Designing a minibinder against an XRE family transcriptional regulator

The target, an XRE family transcriptional regulator from Alphaproteobacteria: MSEFSQPFASVWDAIEETPEEAEHMKLRAALMRTITQHVRDELLQRQGLSQSDAAQRLGMTQPRLSDLLRGKIGLFSIDALVGIGAKAGMRFEITPITHHAA

The starting design, a helical minibinder of 89 residues: EERYERFIDAIIHEIGGEENPEAVARIREKVRAIMKLADSKEELKKAFRDVQLEVEIAIEQGEEDAVEALLARLREAREELEERRRENQ

On one side of the site, the target presents hydrophobic Val11, Trp12 and Ile15, followed by acidic Glu16, Glu17 and Glu21. On the other, basic Arg33, Arg40, Arg70 and Lys72 border a nonpolar patch around Ala29, Met32 and Ile73. The binder lays helix 3 across both sides, with helix 1 on the first and helix 4 reaching the second. All structures and binding effects described here are computed, and none is measured.

1. What happens when the binder takes four mutations: arginine 49 to phenylalanine, leucine 53 to phenylalanine, glutamate 54 to glutamine and glutamate 80 to glycine? Arg49 lies against target Trp12 and Met25 and pairs with Glu16, Leu53 sits in the nonpolar patch, and both glutamates form salt bridges with target Lys72. The candidate ranks far lower than the starting design. It has no reliable predicted placement, so new contacts cannot be read. Lost charge pairs or crowding could be responsible.

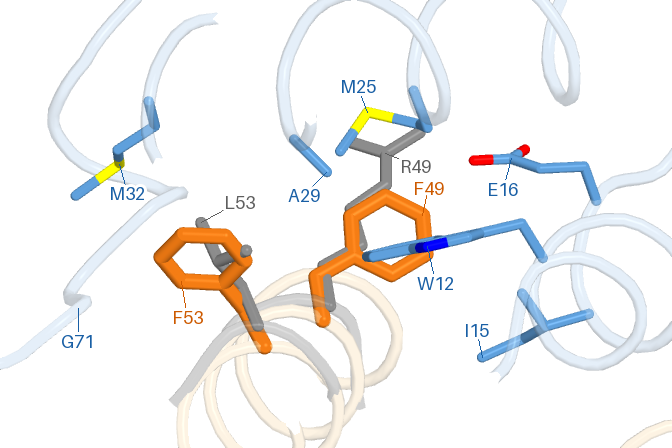
Binder leucine 53 to phenylalanine and arginine 49 to phenylalanine, with old side chains gray, new ones orange, and target residues including Trp12, Glu16 and Met32 blue. Dashes in these pictures mark polar contacts in a single prediction; a bond that most other predictions lack is treated as absent in the text.

2. How does the binder fare with arginine 6 to lysine, isoleucine 57 to lysine, glutamate 60 to proline and glutamate 76 to methionine? Arg6 grazes target Ala14, and Ile57 skims the surface around target Thr36 and Arg70. Glu60 and Glu76 pair with target Arg33 and Arg70, respectively. This set ranks far lower than the start, and the complex cannot be modelled with confidence. Proline may disrupt helix 3, and added positive charge may suit the basic surface poorly, but neither effect is isolated.

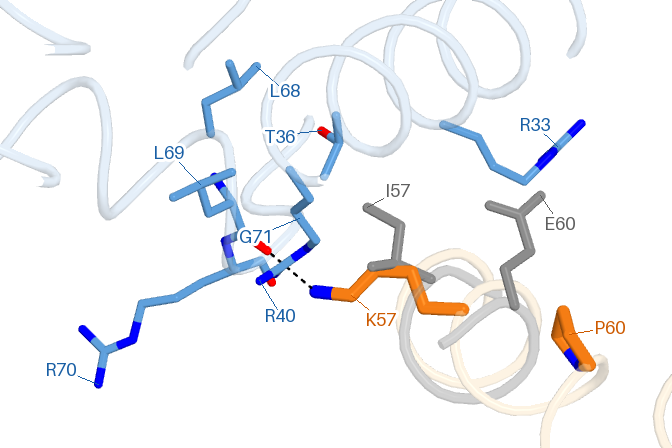
Binder isoleucine 57 to lysine and glutamate 60 to proline, near target Arg33, Thr36, Arg40 and Arg70.

3. Binder Ala10, in helix 1, rests on target Val11. What does alanine 10 to asparagine do? It ranks lower than the starting design. Asn10 keeps that contact, and binder Arg6 and Asp9 reach target Phe8 and Phe4, but binder Glu56 loses its hydrogen bond to target Trp12. The larger, polar side chain may shift how the binder sits.

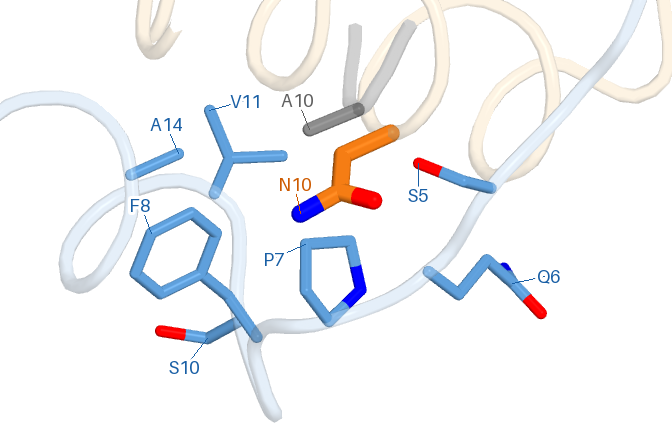
Binder alanine 10 to asparagine, beside target Phe8, Ser10, Val11 and Ala14.

4. What follows from histidine 13 to tyrosine with glutamate 54 to asparagine? Binder His13 has no steady partner on the target, while Glu54 lies against target Gly71 and pairs with Lys72. The candidate ranks about level with the start and is not kept. Tyr13 also finds no lasting contact, and Asn54 trades the salt bridge for a hydrogen bond to the backbone of target Arg70. Other contacts shift too, but the bridge appears replaceable.

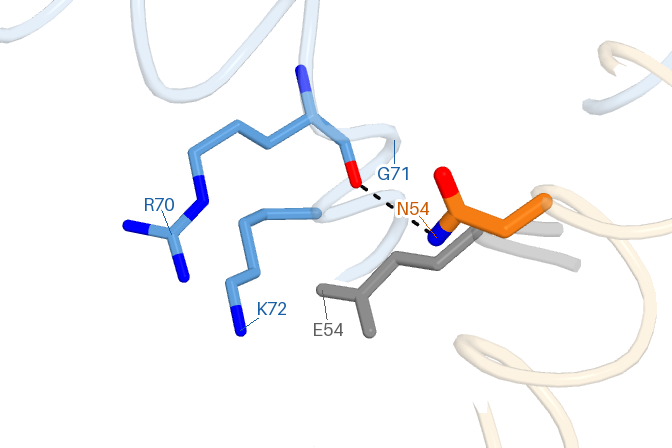
Binder glutamate 54 to asparagine, with target Arg70, Gly71 and Lys72.

5. What about glutamate 54 to tyrosine alone, at that same binder position beside target Gly71 and Lys72? This ranks lower than the start. Tyr54 only brushes target Arg70, although binder Glu56 and Ile57 gain packing on target Trp12 and Thr36. The ring seems to give up the glutamate's contacts without supplying a polar substitute, as asparagine does.

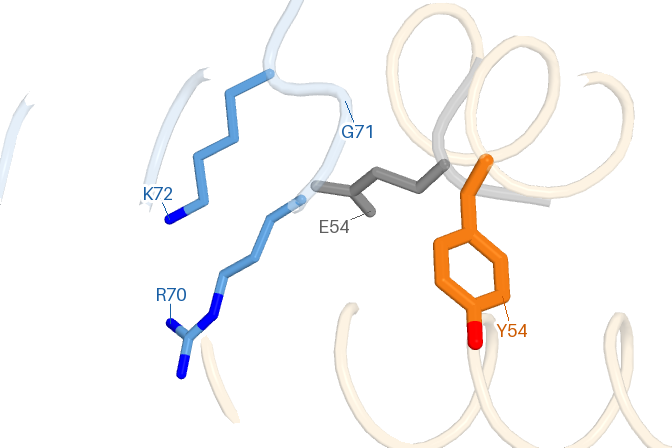
Binder glutamate 54 to tyrosine, with target Arg70, Gly71 and Lys72.

6. In helix 3, binder Asp50 touches target Lys72 and hydrogen-bonds to the backbone of Ile73 and Gly74, while binder Gln61 bonds to target Gln37 and leans on Arg40. How do aspartate 50 to asparagine and glutamine 61 to tyrosine compare? Together they rank lower than the start. Asn50 keeps the backbone bonds but leaves Lys72, and Tyr61 lies against Gln37 and Arg40, bonding to the Gln37 backbone. Losing a negative charge near Lys72 may matter, though the tyrosine could also be responsible.

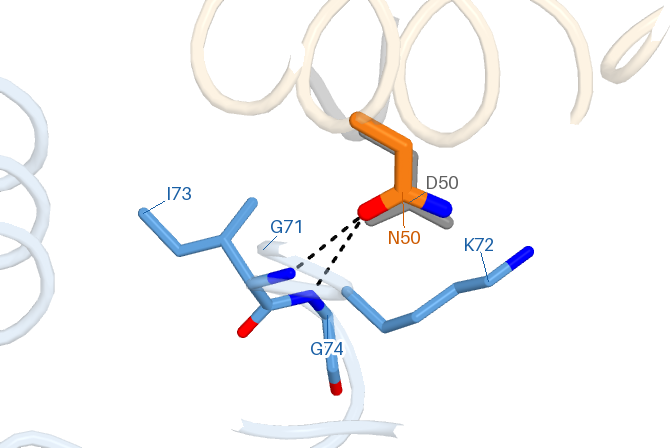
Binder aspartate 50 to asparagine, near target Lys72, Ile73 and Gly74.

7. Binder Ile11, in helix 1, makes only glancing contact with target Val11. What is the effect of isoleucine 11 to aspartate? The candidate ranks far lower than the start. Asp11 still grazes Val11, but binder Glu14 loses its packing there. So small a contact change hardly explains the drop. A charge in hydrophobic surroundings may be costly, or may unsettle the binder's own fold.

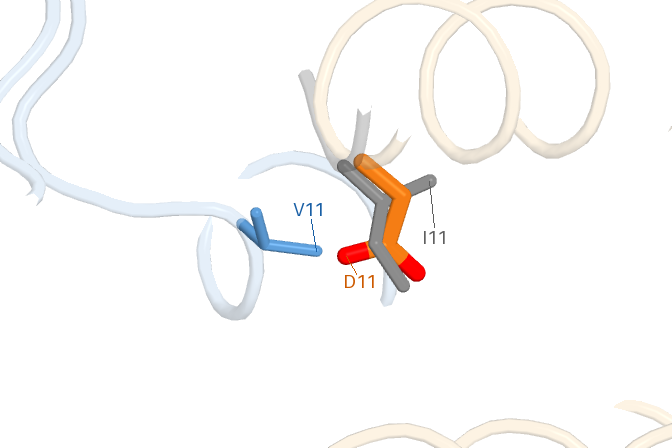
Binder isoleucine 11 to aspartate, next to target Val11.

8. What comes of glutamate 80 to alanine, where binder helix 4 forms a salt bridge with target Lys72? The rank is essentially unchanged, and the starting design stays. Ala80 makes no steady target contact, and binder Arg49 takes over from Lys45 in pairing with target Glu21. The lost bridge probably adds little, perhaps because binder Glu54 also pairs with Lys72.

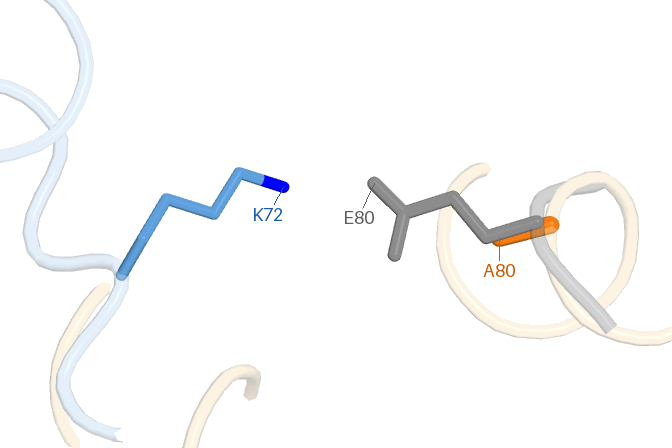
Binder glutamate 80 to alanine, with target Lys72.

9. Where does a candidate land with isoleucine 11 to valine, lysine 41 to leucine, leucine 53 to glutamine and isoleucine 57 to leucine? Both binder isoleucines touch the target lightly, Lys41 pairs with target Glu17, and Leu53 nestles among target Trp12, Ala29, Met32, Arg33, Gly71 and Ile73. It ranks far lower than the start, with no dependable binding arrangement. Polar glutamine in the nonpolar patch is a plausible cause, but the other mutations may contribute.

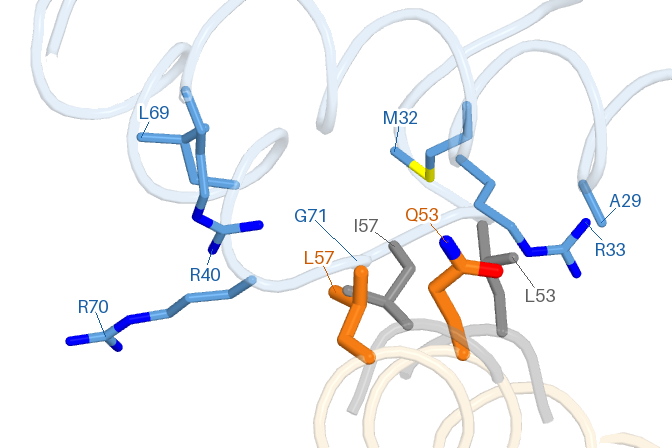
Binder leucine 53 to glutamine and isoleucine 57 to leucine, near target Ala29, Met32, Arg33 and Gly71.

10. Binder Met35 lies in helix 2, with no steady target contact. How does methionine 35 to alanine fare? It ranks higher than the start and becomes the best design so far. Ala35 also stays off the target, and binder Lys45 loses its salt bridge to target Glu21. The contacts do not explain the gain, which may arise within the binder, since alanine favors helices.

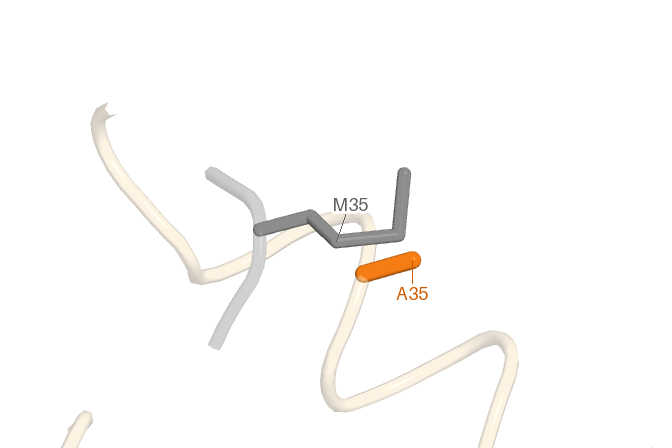
Binder methionine 35 to alanine, with no target residue close enough to draw.

11. What does phenylalanine 48 to leucine do, where binder helix 3 presses on target Ile15? The candidate ranks about even with the best design so far and is set aside. Leu48 meets the same residue, suggesting that this hydrophobic contact does not need an aromatic ring.

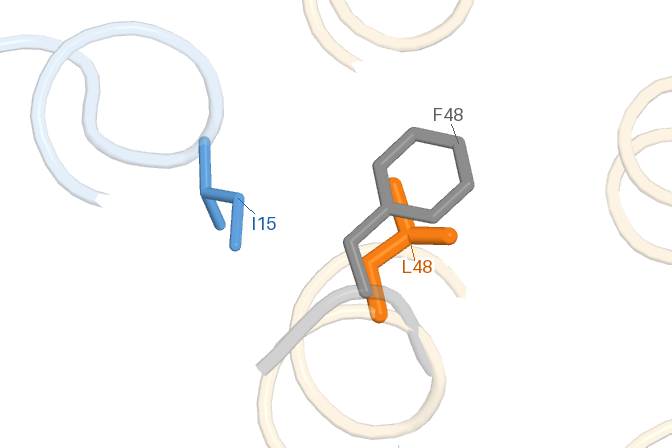
Binder phenylalanine 48 to leucine, beside target Ile15.

12. What if leucine 53 to phenylalanine comes with glutamate 54 to alanine? Binder Leu53 spans the target's nonpolar patch and Trp12, and binder Glu54 meets target Gly71 and Lys72. The pair ranks lower than the best design so far. Phe53 stays in the patch but loses Trp12, and Ala54 has no lasting contact. Binder Asp50 lets go of target Lys72 and Gly74, while binder Arg73 comes near the like-charged Lys72. Either the ring's bulk or the missing polar group at 54 could account for this.

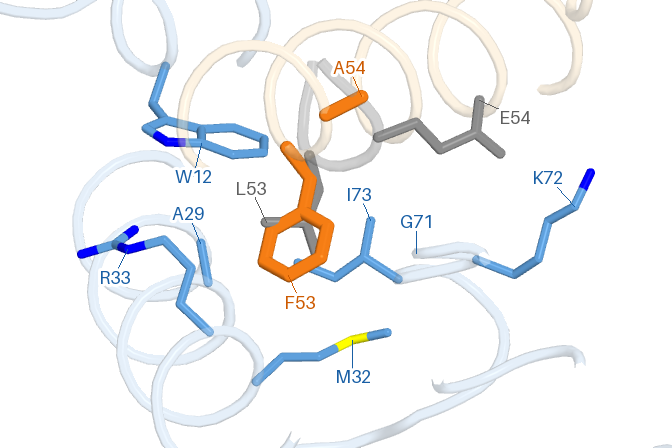
Binder leucine 53 to phenylalanine and glutamate 54 to alanine, with target Trp12, Met32, Gly71 and Lys72.

13. How does alanine 10 to threonine play out, at the binder position resting on target Val11? Against the best design so far, it ranks lower. Thr10 touches target Ser10 as well as Val11, and binder Arg3 exchanges its salt bridge with target Glu17 for backbone hydrogen bonds to Ala14 and Glu16. As with asparagine, a larger, more polar residue seems to nudge helix 1 out of place.

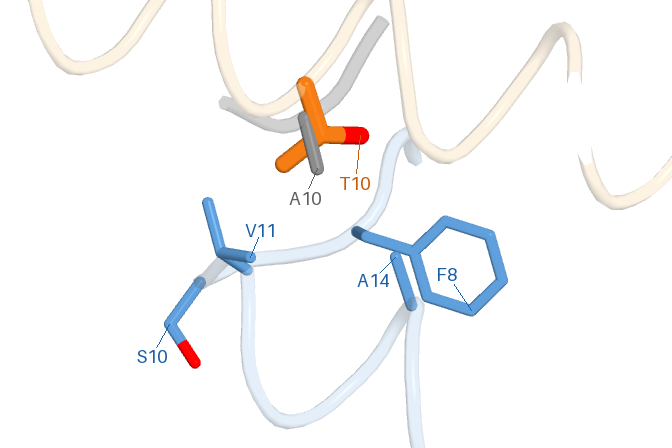
Binder alanine 10 to threonine, near target Phe8, Ser10, Val11 and Ala14.

14. Binder Arg3, in helix 1, pairs with target Glu17, while binder Lys46, in helix 3, has no regular target partner. What results from arginine 3 to leucine with lysine 46 to glutamine? The candidate ranks higher than the best design so far, and both mutations carry forward with Ala35. Leu3 settles on target Ile15, and Gln46 against target Gly74. Added hydrophobic packing may help, as may less positive charge near the target's basic side, but their shares cannot be separated.

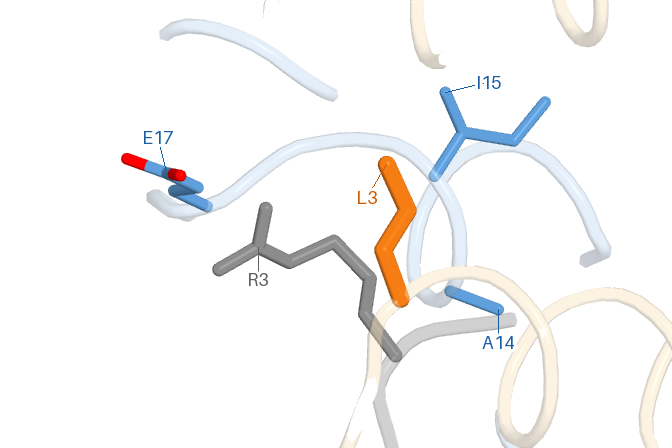
Binder arginine 3 to leucine, with target Ala14, Ile15 and Glu17.

15. What happens when binder helix 3 takes lysine 45 to arginine, glutamine 52 to leucine, isoleucine 57 to tyrosine and glutamine 61 to glutamate? At this stage Lys45 touches target Ile15, Gln52 lies on target Val11 and Trp12, Ile57 skims the region around target Thr36, and Gln61 hydrogen-bonds to target Arg40. This combination ranks higher and takes over as the best design so far. Arg45 pairs with target Glu17 and bonds to the Ile15 backbone, Leu52 adds target Phe8, and Glu61 forms a salt bridge with Arg40. Tyr57 packs among target Arg33, Thr36, Leu69, Arg70 and Gly71, hydrogen-bonding to Thr36 and the Leu68 backbone. Binder Phe48 and Leu53 lose touch with target Ile15 and Trp12, respectively. Fuller packing and matched charges probably outweigh those losses, though no single mutation can be credited.

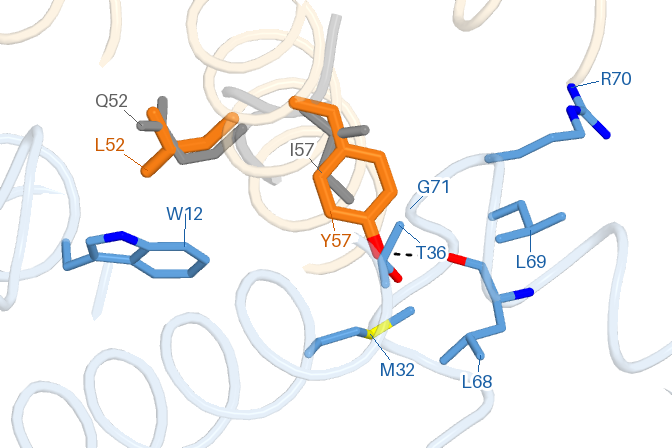
Binder isoleucine 57 to tyrosine and glutamine 52 to leucine, with target Trp12, Thr36, Leu68 and Arg70.

16. Binder Glu54 touches target Gly71 and pairs with Lys72. What does glutamate 54 to arginine do? It ranks about the same as the best design so far and is not adopted. Arg54 sits near the like-charged Lys72 but hydrogen-bonds to the backbone of target Arg70. Binder Asp50 loses its bond to target Gly74, Tyr57 its packing on Arg70, and Glu80 its bridge to Lys72. As with asparagine, the new backbone bond may compensate.

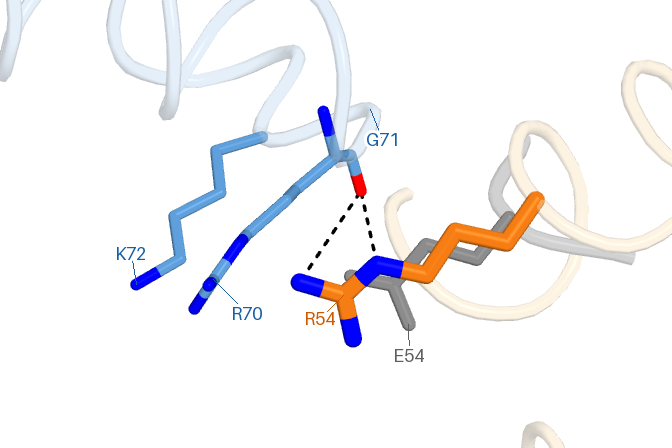
Binder glutamate 54 to arginine, with target Arg70, Gly71 and Lys72.

The best design overall is candidate 15, which ranks far higher than the start and has a confidently predicted interface. Its mutations give it Leu3, Ala35, Arg45, Gln46, Leu52, Tyr57 and Glu61.

Its sequence: EELYERFIDAIIHEIGGEENPEAVARIREKVRAIAKLADSKEELRQAFRDVLLEVEYAIEEGEEDAVEALLARLREAREELEERRRENQ

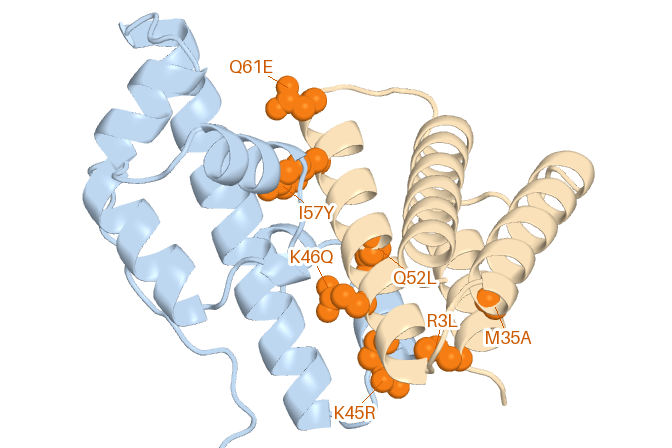
The final complex, with the target pale blue, the binder pale orange and side chains that differ from the start as orange spheres.

The predictions favor a binder whose helix 3 carries a hydrophobic center: Leu52 against target Phe8, Val11 and Trp12, Leu53 in the nonpolar patch, and Tyr57 packing and bonding at target Thr36. Around these, binder Arg45 and Arg49 meet the target's acidic side, Glu56, Glu60 and Glu61 meet its arginines, and Asp50 bonds to its backbone. Support for these choices comes from grouped mutations and modelled contacts. In binder helix 1, the favored pattern is nonpolar Leu3 and Phe7 on target Ile15, a small residue at 10 and a hydrophobic one at 11. Alanine is preferred to methionine at 35, outside the interface.

Binder position 48 tolerates leucine, 80 tolerates alanine, and 54 accepts side chains that keep a salt bridge or backbone hydrogen bond. The predictions disfavor larger polar residues at 10, aspartate at 11 and tyrosine at 54. Less certainly, because the mutations come in groups, they also argue against replacing Leu53, neutralizing Asp50 or putting proline in helix 3.